Mutations in a minibinder against a Bacillota PTS EIIA type-4 domain-containing protein

Target, the PTS EIIA type-4 domain-containing protein: MSSVVLVAHGKLANEMKNSAEMIFGELSDFQTVEFLKEDGFDSLKEKLQQVLNQTDESVIILADLFGGTPFNASCGLAMEYPKKQIEVISGMSLPLVLETATVYTDREAKAVADYLQEIASDTVRTFVIEEDDEEEL

Starting binder, 79 residues: DDDADLTPAQKARADMIAALVREDVDQFRERPPGMDPARAARDARMLIRIAEFLLRQPGNTRRARRGYREMIRELEALQ

Modelled complex:
């Protein structure tokens, strides 16, 4: 079992949860943290810490952007509280949130993070227009 | 040469990430008076470790690597 936190610029974390609920169903125990224009690194760390203090479980944090403030603040807390077992994944997307929803109840945060990293490249595909399948053979 | 294997888009992304981290470092250095010195020291060490982690990642430009090294030196000077 792991606790799930979504953190992103603007309203993206909350809207990502809303979008995931359209597809997966209720995710009321997914926590969201918003990095708003009035926030900085310190205030975002405080918001995240308040959410992290609500659980004794391992925590998976999905941040929107690698190297952005949500990712950096989450990594900072992971380093500050190593016994808390915090895992941070960047590149939050709707498919990664949906995959988290399928596995978080039965896995610790490290196992969730490893799974998400393993499947991440499969979540992005492009459409290819094919003229004739037999010609490709 | 570090940049020889990167596409223009990959270079732009690497430099954008370094710029985002620079914003966090600059905001930290410009904090208002009254911050707890022990907390400030921990946050500086955390930012150093984040910059060190990003410096070691593949796909950085020479500009991005120089930026991370400068940030680390600036943060170390605050200790």
């Amino acid at each position: 079992m792991s606790s799930v936190v979504l953190v992103a610029h603007g309203k993206l974390a909350n809207e990502m949860k809303n979008s995931a609920e359209m597809i997966f169903g209720e995710l009321s125990d997914f926590q969201t943290v918003e990095f708003l224009k009035e926030d900085g690194f310190d205030s975002l760390k405080e918001k995240l810490q308040q959410v992290l203090n609500q659980t004794d479980e391992s925590v998976i944090i999905l941040a929107d952007l690698f190297g952005g403030t949500p990712f950096n603040a989450s990594c900072g807390l992971a380093m500050e509280y190593p016994k808390k077992q915090i895992e941070v994944i960047s590149g939050m997307s709707l498919p990664l949130v949906l995959e988290t929803a399928t596995v978080y109840t039965d896995r610790e945060a490290k196992a969730v993070a490893d799974y998400l990293q393993e499947i991440a490249s499969d979540t992005v595909r492009t459409f290819v227009i094919e003229e004739d399948d037999e010609e490709e053979l | 040469d570090d940049d020889a294997d990167l596409t223009p888009a990959q270079k732009a992304r690497a430099d954008m990430i370094a710029a985002l981290v620079r914003e966090d470092v600059d905001q930290f250095r410009e904090r208002p008076p009254g911050m707890d010195p022990a907390r400030a020291a921990r946050d500086a060490r955390m930012l150093i470790r984040i910059a060190e982690f990003l410096l070691r990642q593949p796909g950085n430009t020479r500009r991005a690597r120089r930026g991370y090294r400068e940030m680390i030196r600036e943060l170390e000077a605050l200790q």

The target site combines a loop from Leu65 to Gly68 with helices bearing hydrophobic Phe41 and Met79, polar Thr69 and Asn72, small Gly76, and charged Asp42, Lys45, Glu46 and Glu80. The binder meets it mainly through its first two helices. All structures and binding effects described here are computed predictions, not measurements. Each variant is built from and compared with the reference, the best design so far, initially the starting binder.

M35F+R49A+F53L changes the binder's loop residue Met35, which grazes target Asp42, and Arg49 and Phe53 in helix 2, which rest on target Met79 and Phe66 respectively. Per the model, it probably impairs recognition of the target. No reliable complex emerges, though the smaller helix 2 side chains may cover those hydrophobic residues less well.

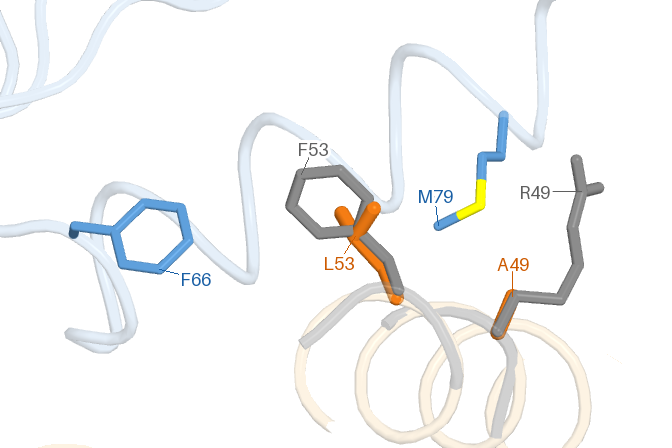
R49A+F53L near target Phe66 and Met79, with old side chains gray, new ones orange and target residues blue. Throughout, dashed lines are the polar contacts of just the one model drawn; the text goes by what most predictions agree on, which may be fewer bonds.

V21E+F53R replaces Val21 in binder helix 1, at the fringe of target Gly67 and Asn72, and the ring lying on target Phe66. Swapping in this pair is predicted to give a much weaker binder. Its placement is uncertain, and putting charge against an aromatic ring is one plausible cost.

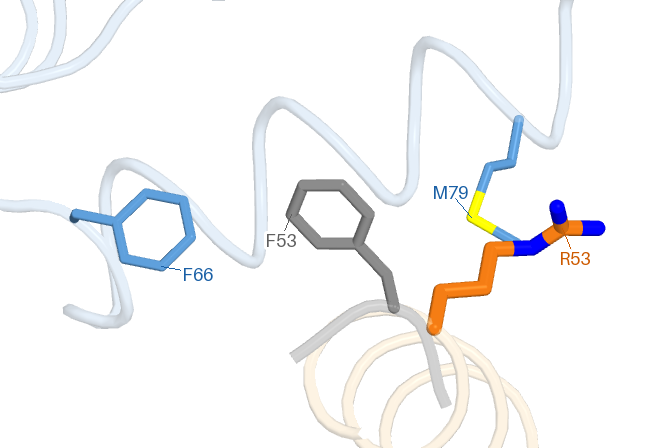
F53R beside target Phe66 and Met79.

Q27Y+R31E alters binder Gln27, which brushes target Gly40 and Phe41 from helix 1, and loop residue Arg31, which forms a salt bridge with target Asp42. With both mutations, the complex is expected to be about as stable as before, and the reference stays. Tyr27 lies against target Gly40 and Asp42, Glu31 disengages, and binder Glu23 gains hydrogen bonds to target His9 and Thr69. The gains may offset the lost bridge.

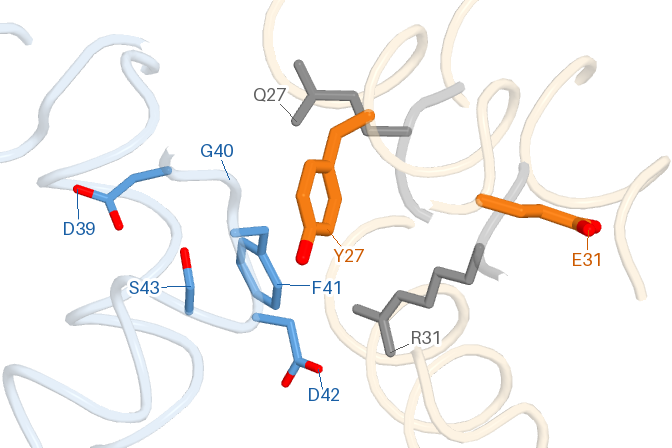
Q27Y+R31E with target Gly40, Phe41 and Asp42.

K11A+M46D changes binder Lys11, in helix 1 with no lasting target contact, and Met46, which leans from helix 2 onto target Phe41, Lys45 and Gly76. In the modelled complex, this variant binds far more favorably, and it becomes the reference. Asp46 forms a salt bridge with target Lys45 and sits against Gly76 and Glu80, despite the latter's like charge. Binder Arg39 also gains a hydrogen bond to the backbone of target Asp42. Since Ala11 makes no steady contact, Asp46 is the likelier contributor, but neither mutation is tested alone.

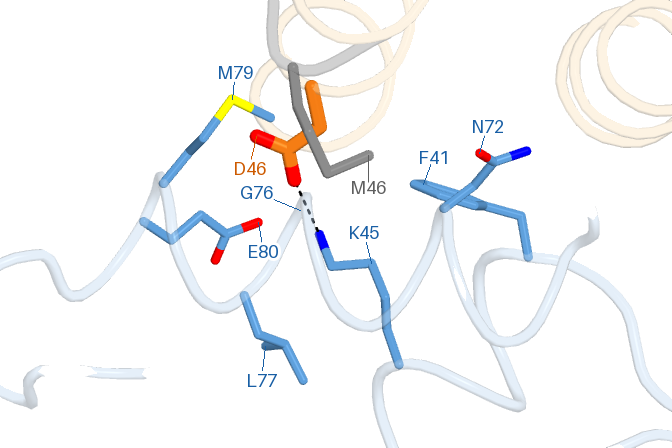
M46D among target Phe41, Lys45, Gly76 and Glu80.

R39K+D46V+R49L changes three helix 2 residues whose respective target partners include Glu46, Lys45 and Met79. The combination greatly worsens predicted binding. Lys39 still pairs with target Glu46 and Leu49 still meets target Met79, so the likelier costs are the lost backbone hydrogen bond and valine's inability to pair with target Lys45.

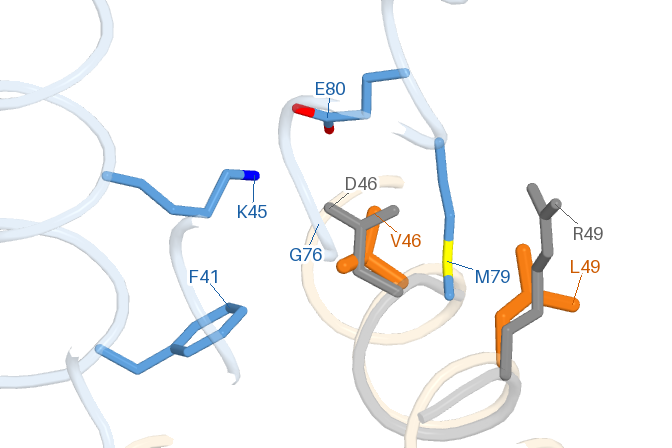
D46V+R49L with target Lys45, Met79 and Glu80.

I17R+R39Q+D46T replaces Ile17, which touches target Phe66 from helix 1, along with the binder's salt-bridging Arg39 and Asp46. Predicted affinity is severely compromised. Arg17 still reaches target Phe66 and Gln39 hydrogen-bonds to target Glu80, but binder positions 39, 42 and 46 lose their salt bridges, which probably outweighs that bond.

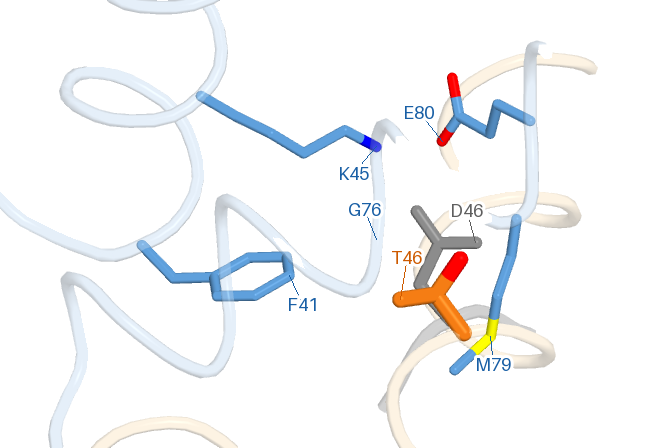
D46T near target Lys45, Gly76 and Glu80.

D24N+L47I changes two binder residues that contact target Phe41: Leu47 in helix 2, and Asp24 in helix 1, which also hydrogen-bonds to target Thr69 and Asn72. According to the model, recognition probably suffers greatly. No dependable arrangement is found; either the lost charge or isoleucine's different branching could be responsible.

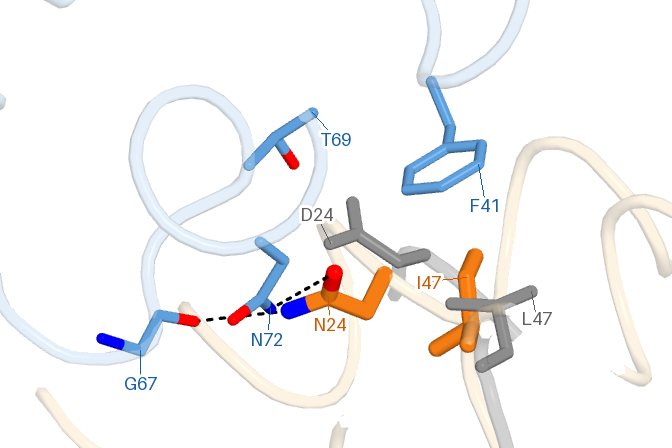
D24N+L47I around target Phe41, Thr69 and Asn72.

D43Q+D46Y replaces both helix 2 aspartates that pair with target Lys45. The swap is expected to leave a far weaker binder. The new contacts cannot be assigned, but neither side chain can balance the lysine's charge, and tyrosine may be too bulky here.

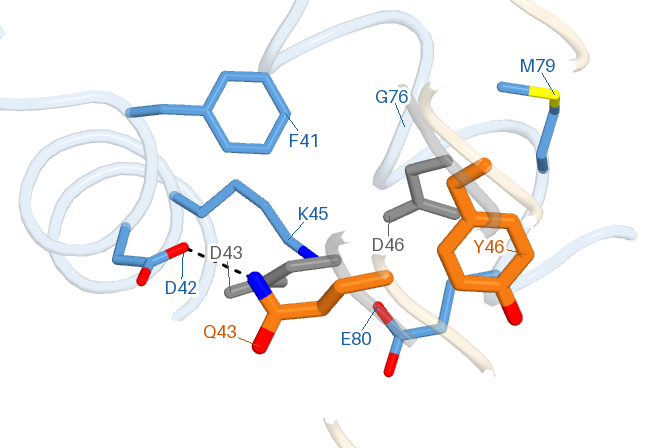
D43Q+D46Y with target Phe41, Asp42, Lys45 and Glu80.

D24N+D46H alters the binder's partners for target Thr69, Asn72 and Lys45. If the binder acquires both mutations, the computed complex is much less stable. Its geometry is unresolved, possibly because each helix gives up an anchoring carboxylate.

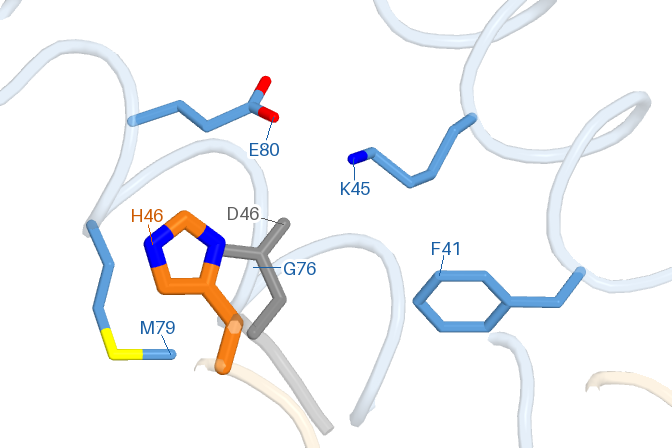
D46H near target Phe41, Lys45 and Glu80.

D24H+D46K replaces the same hydrogen-bonding and salt-bridging aspartates. As modelled, this variant binds far less favorably than the reference. It has no trustworthy placement, and repulsion between binder Lys46 and target Lys45 may contribute.

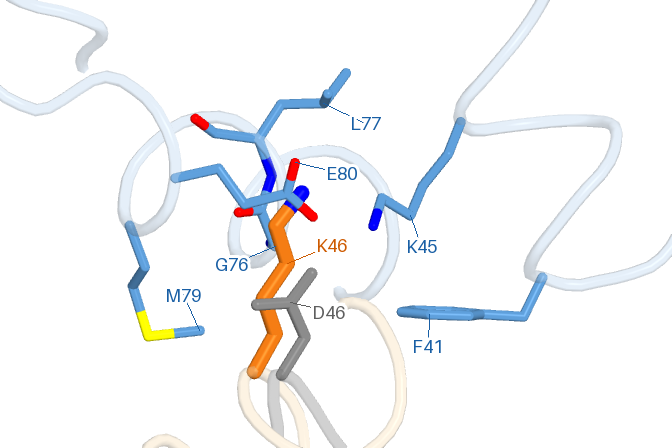
D46K, overlaid on the earlier design's pose, with target Lys45 and Glu80.

D24I+R39W+D46N changes those aspartates together with binder Arg39, the partner of target Glu46. This set sharply worsens computed binding. No clear binding mode remains, plausibly because isoleucine's side chain cannot hydrogen-bond and neither tryptophan nor asparagine can form a salt bridge.

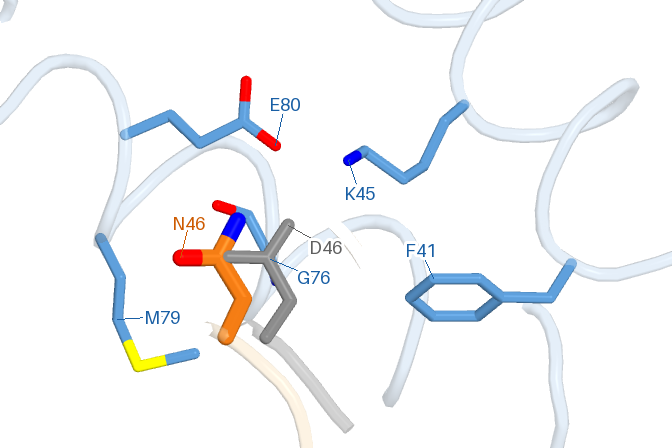
D46N, overlaid on the earlier design's pose, with target Lys45 and Gly76.

R39A+D46I replaces the binder residues paired with target Glu46 and Lys45. Expected affinity falls steeply. Ala39 makes no lasting contact, while Ile46 still lies against target Gly76 and Glu80, suggesting that nonpolar contact cannot substitute for these charge pairs.

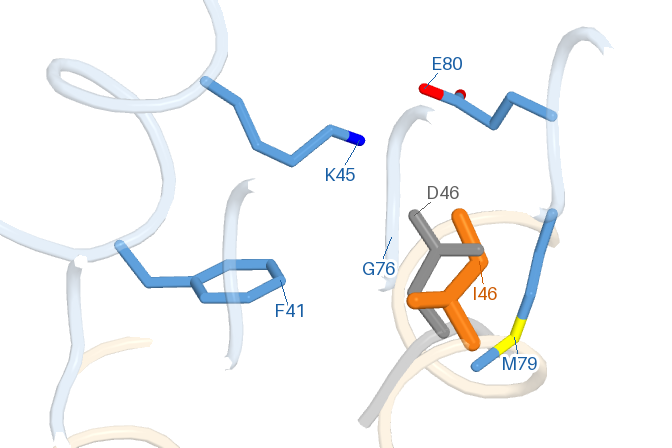
D46I beside target Lys45, Gly76 and Glu80.

D24N+R49Q changes binder Asp24, bonded to target Thr69 and Asn72, and Arg49, resting on target Met79. Per the model, it probably impairs recognition severely. Gln49 retains its contact, whereas Asn24 keeps only the bond to target Thr69, and binder Leu20 leaves target Gly67 and Gly68. An amide thus seems a poor stand-in for the carboxylate, even with new hydrogen bonds from binder Glu23.

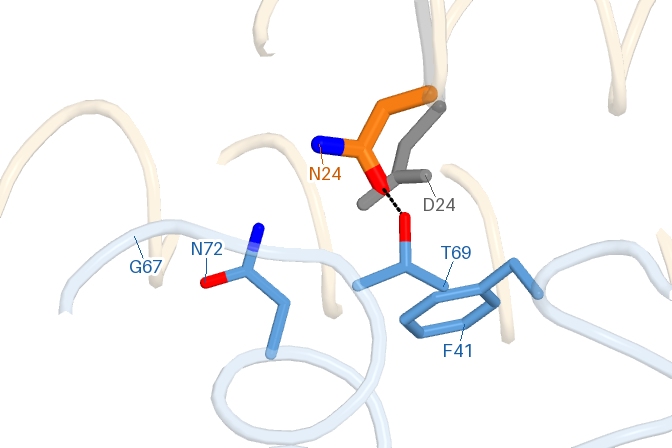
D24N with target Phe41, Gly67, Thr69 and Asn72.

D24G+D46K exchanges the binder aspartates facing target Thr69, Asn72 and Lys45. Introducing the pair is predicted to weaken the binder greatly. The complex is poorly defined; glycine offers no side chain for hydrogen bonding and may loosen helix 1, while lysine reverses the charge beside target Lys45.

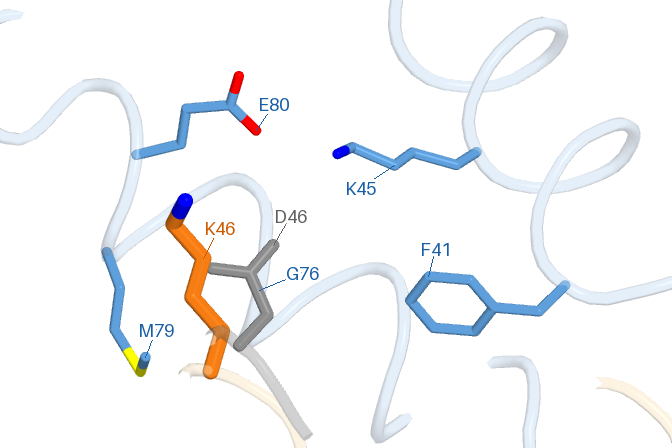
D46K near target Lys45, Gly76 and Glu80.

D24S+R49K+Q57F alters the binder's hydrogen-bonding Asp24, its Arg49 on target Met79, and its loop residue Gln57, which skims target Phe66. With these mutations, the complex is expected to be far less stable. Lys49 holds its contact and Phe57 settles on target Phe66, but Ser24 keeps only the bond to target Asn72. Serine is probably too short to span both polar partners.

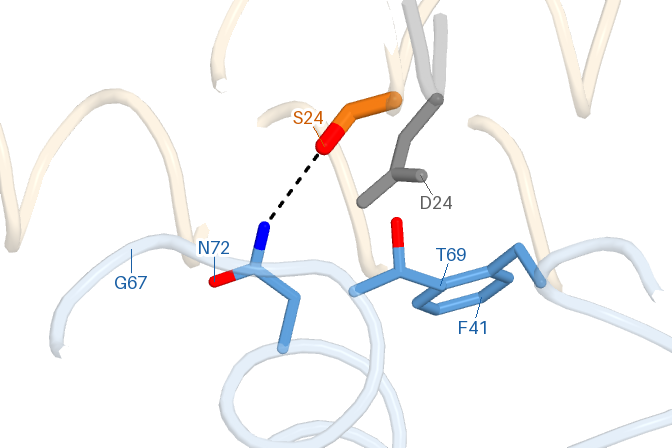
D24S with target Phe41, Thr69 and Asn72.

D46E+L47F+I50V changes binder Asp46, paired with target Lys45; Leu47, on target Phe41; and Ile50, against target Phe41, Asn72, Cys75 and Met79. In the computed complex, it binds much less favorably than the reference. Binder Glu46 keeps the salt bridge, so that charge alone is insufficient. Val50 loses target Phe41 and Met79, while Phe47 extends to target Asn72, suggesting that the redistributed bulk unsettles the fit.

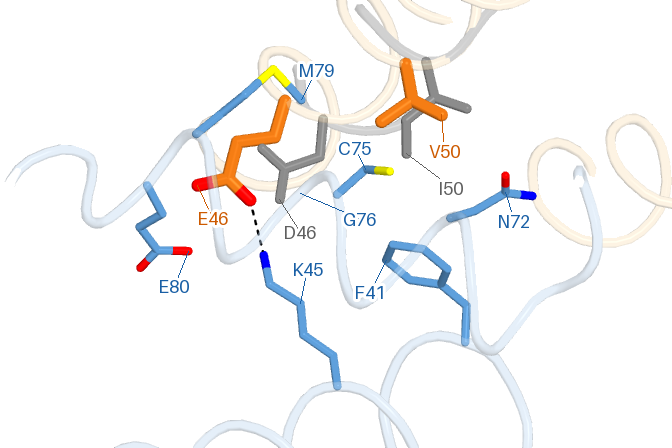
D46E+I50V among target Phe41, Lys45, Asn72, Cys75 and Met79.

R29L+R31K+L54N changes binder Arg29 in helix 1 and Arg31 in the loop, neither steadily touching the target in the reference, and Leu54 in helix 2, which lies on target Phe66. This combination improves predicted binding and becomes the reference. Lys31 forms a salt bridge with target Asp42, Leu29 stays out of contact, and Asn54 only grazes target Phe66. The bridge may explain the gain, although the mutations are not tested separately.

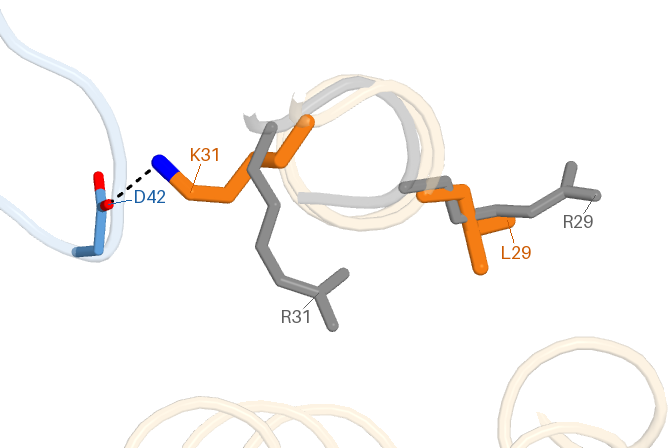
R29L+R31K with target Asp42.

The best design carries K11A+R29L+R31K+M46D+L54N and is predicted to bind far better than the starting binder.

Its sequence: DDDADLTPAQAARADMIAALVREDVDQFLEKPPGMDPARAARDARDLIRIAEFNLRQPGNTRRARRGYREMIRELEALQ

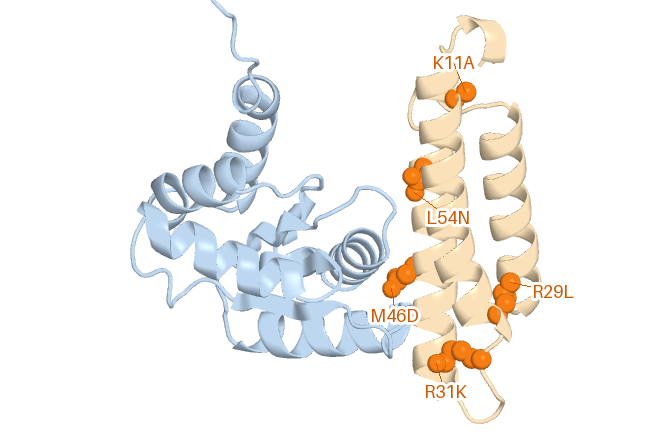
The whole final complex, with the target pale blue, the binder pale orange and side chains that differ from the start as orange spheres.

The predictions favor a binder that matches the target's charges around a closely fitted hydrophobic patch. Binder Asp24 hydrogen-bonds to target Thr69 and Asn72, and binder Asp43 and Asp46 pair with target Lys45. Basic residues at binder positions 31, 39 and 42 meet target Asp42, Glu46 and Glu80. For packing, binder Ile17, Leu20 and Phe53 cover the target loop around Phe66, while medium-sized aliphatic residues at binder positions 47 and 50 fit target Phe41, the latter joining Arg49 on target Met79. Binder position 54 accepts a polar residue. The predictions disfavor replacing the binder's Asp24, Asp46, Arg39, Arg49 or Phe53, or reshaping its Leu47 and Ile50. Every such variant fares worse, although each carries several mutations, so individual contributions remain inferred.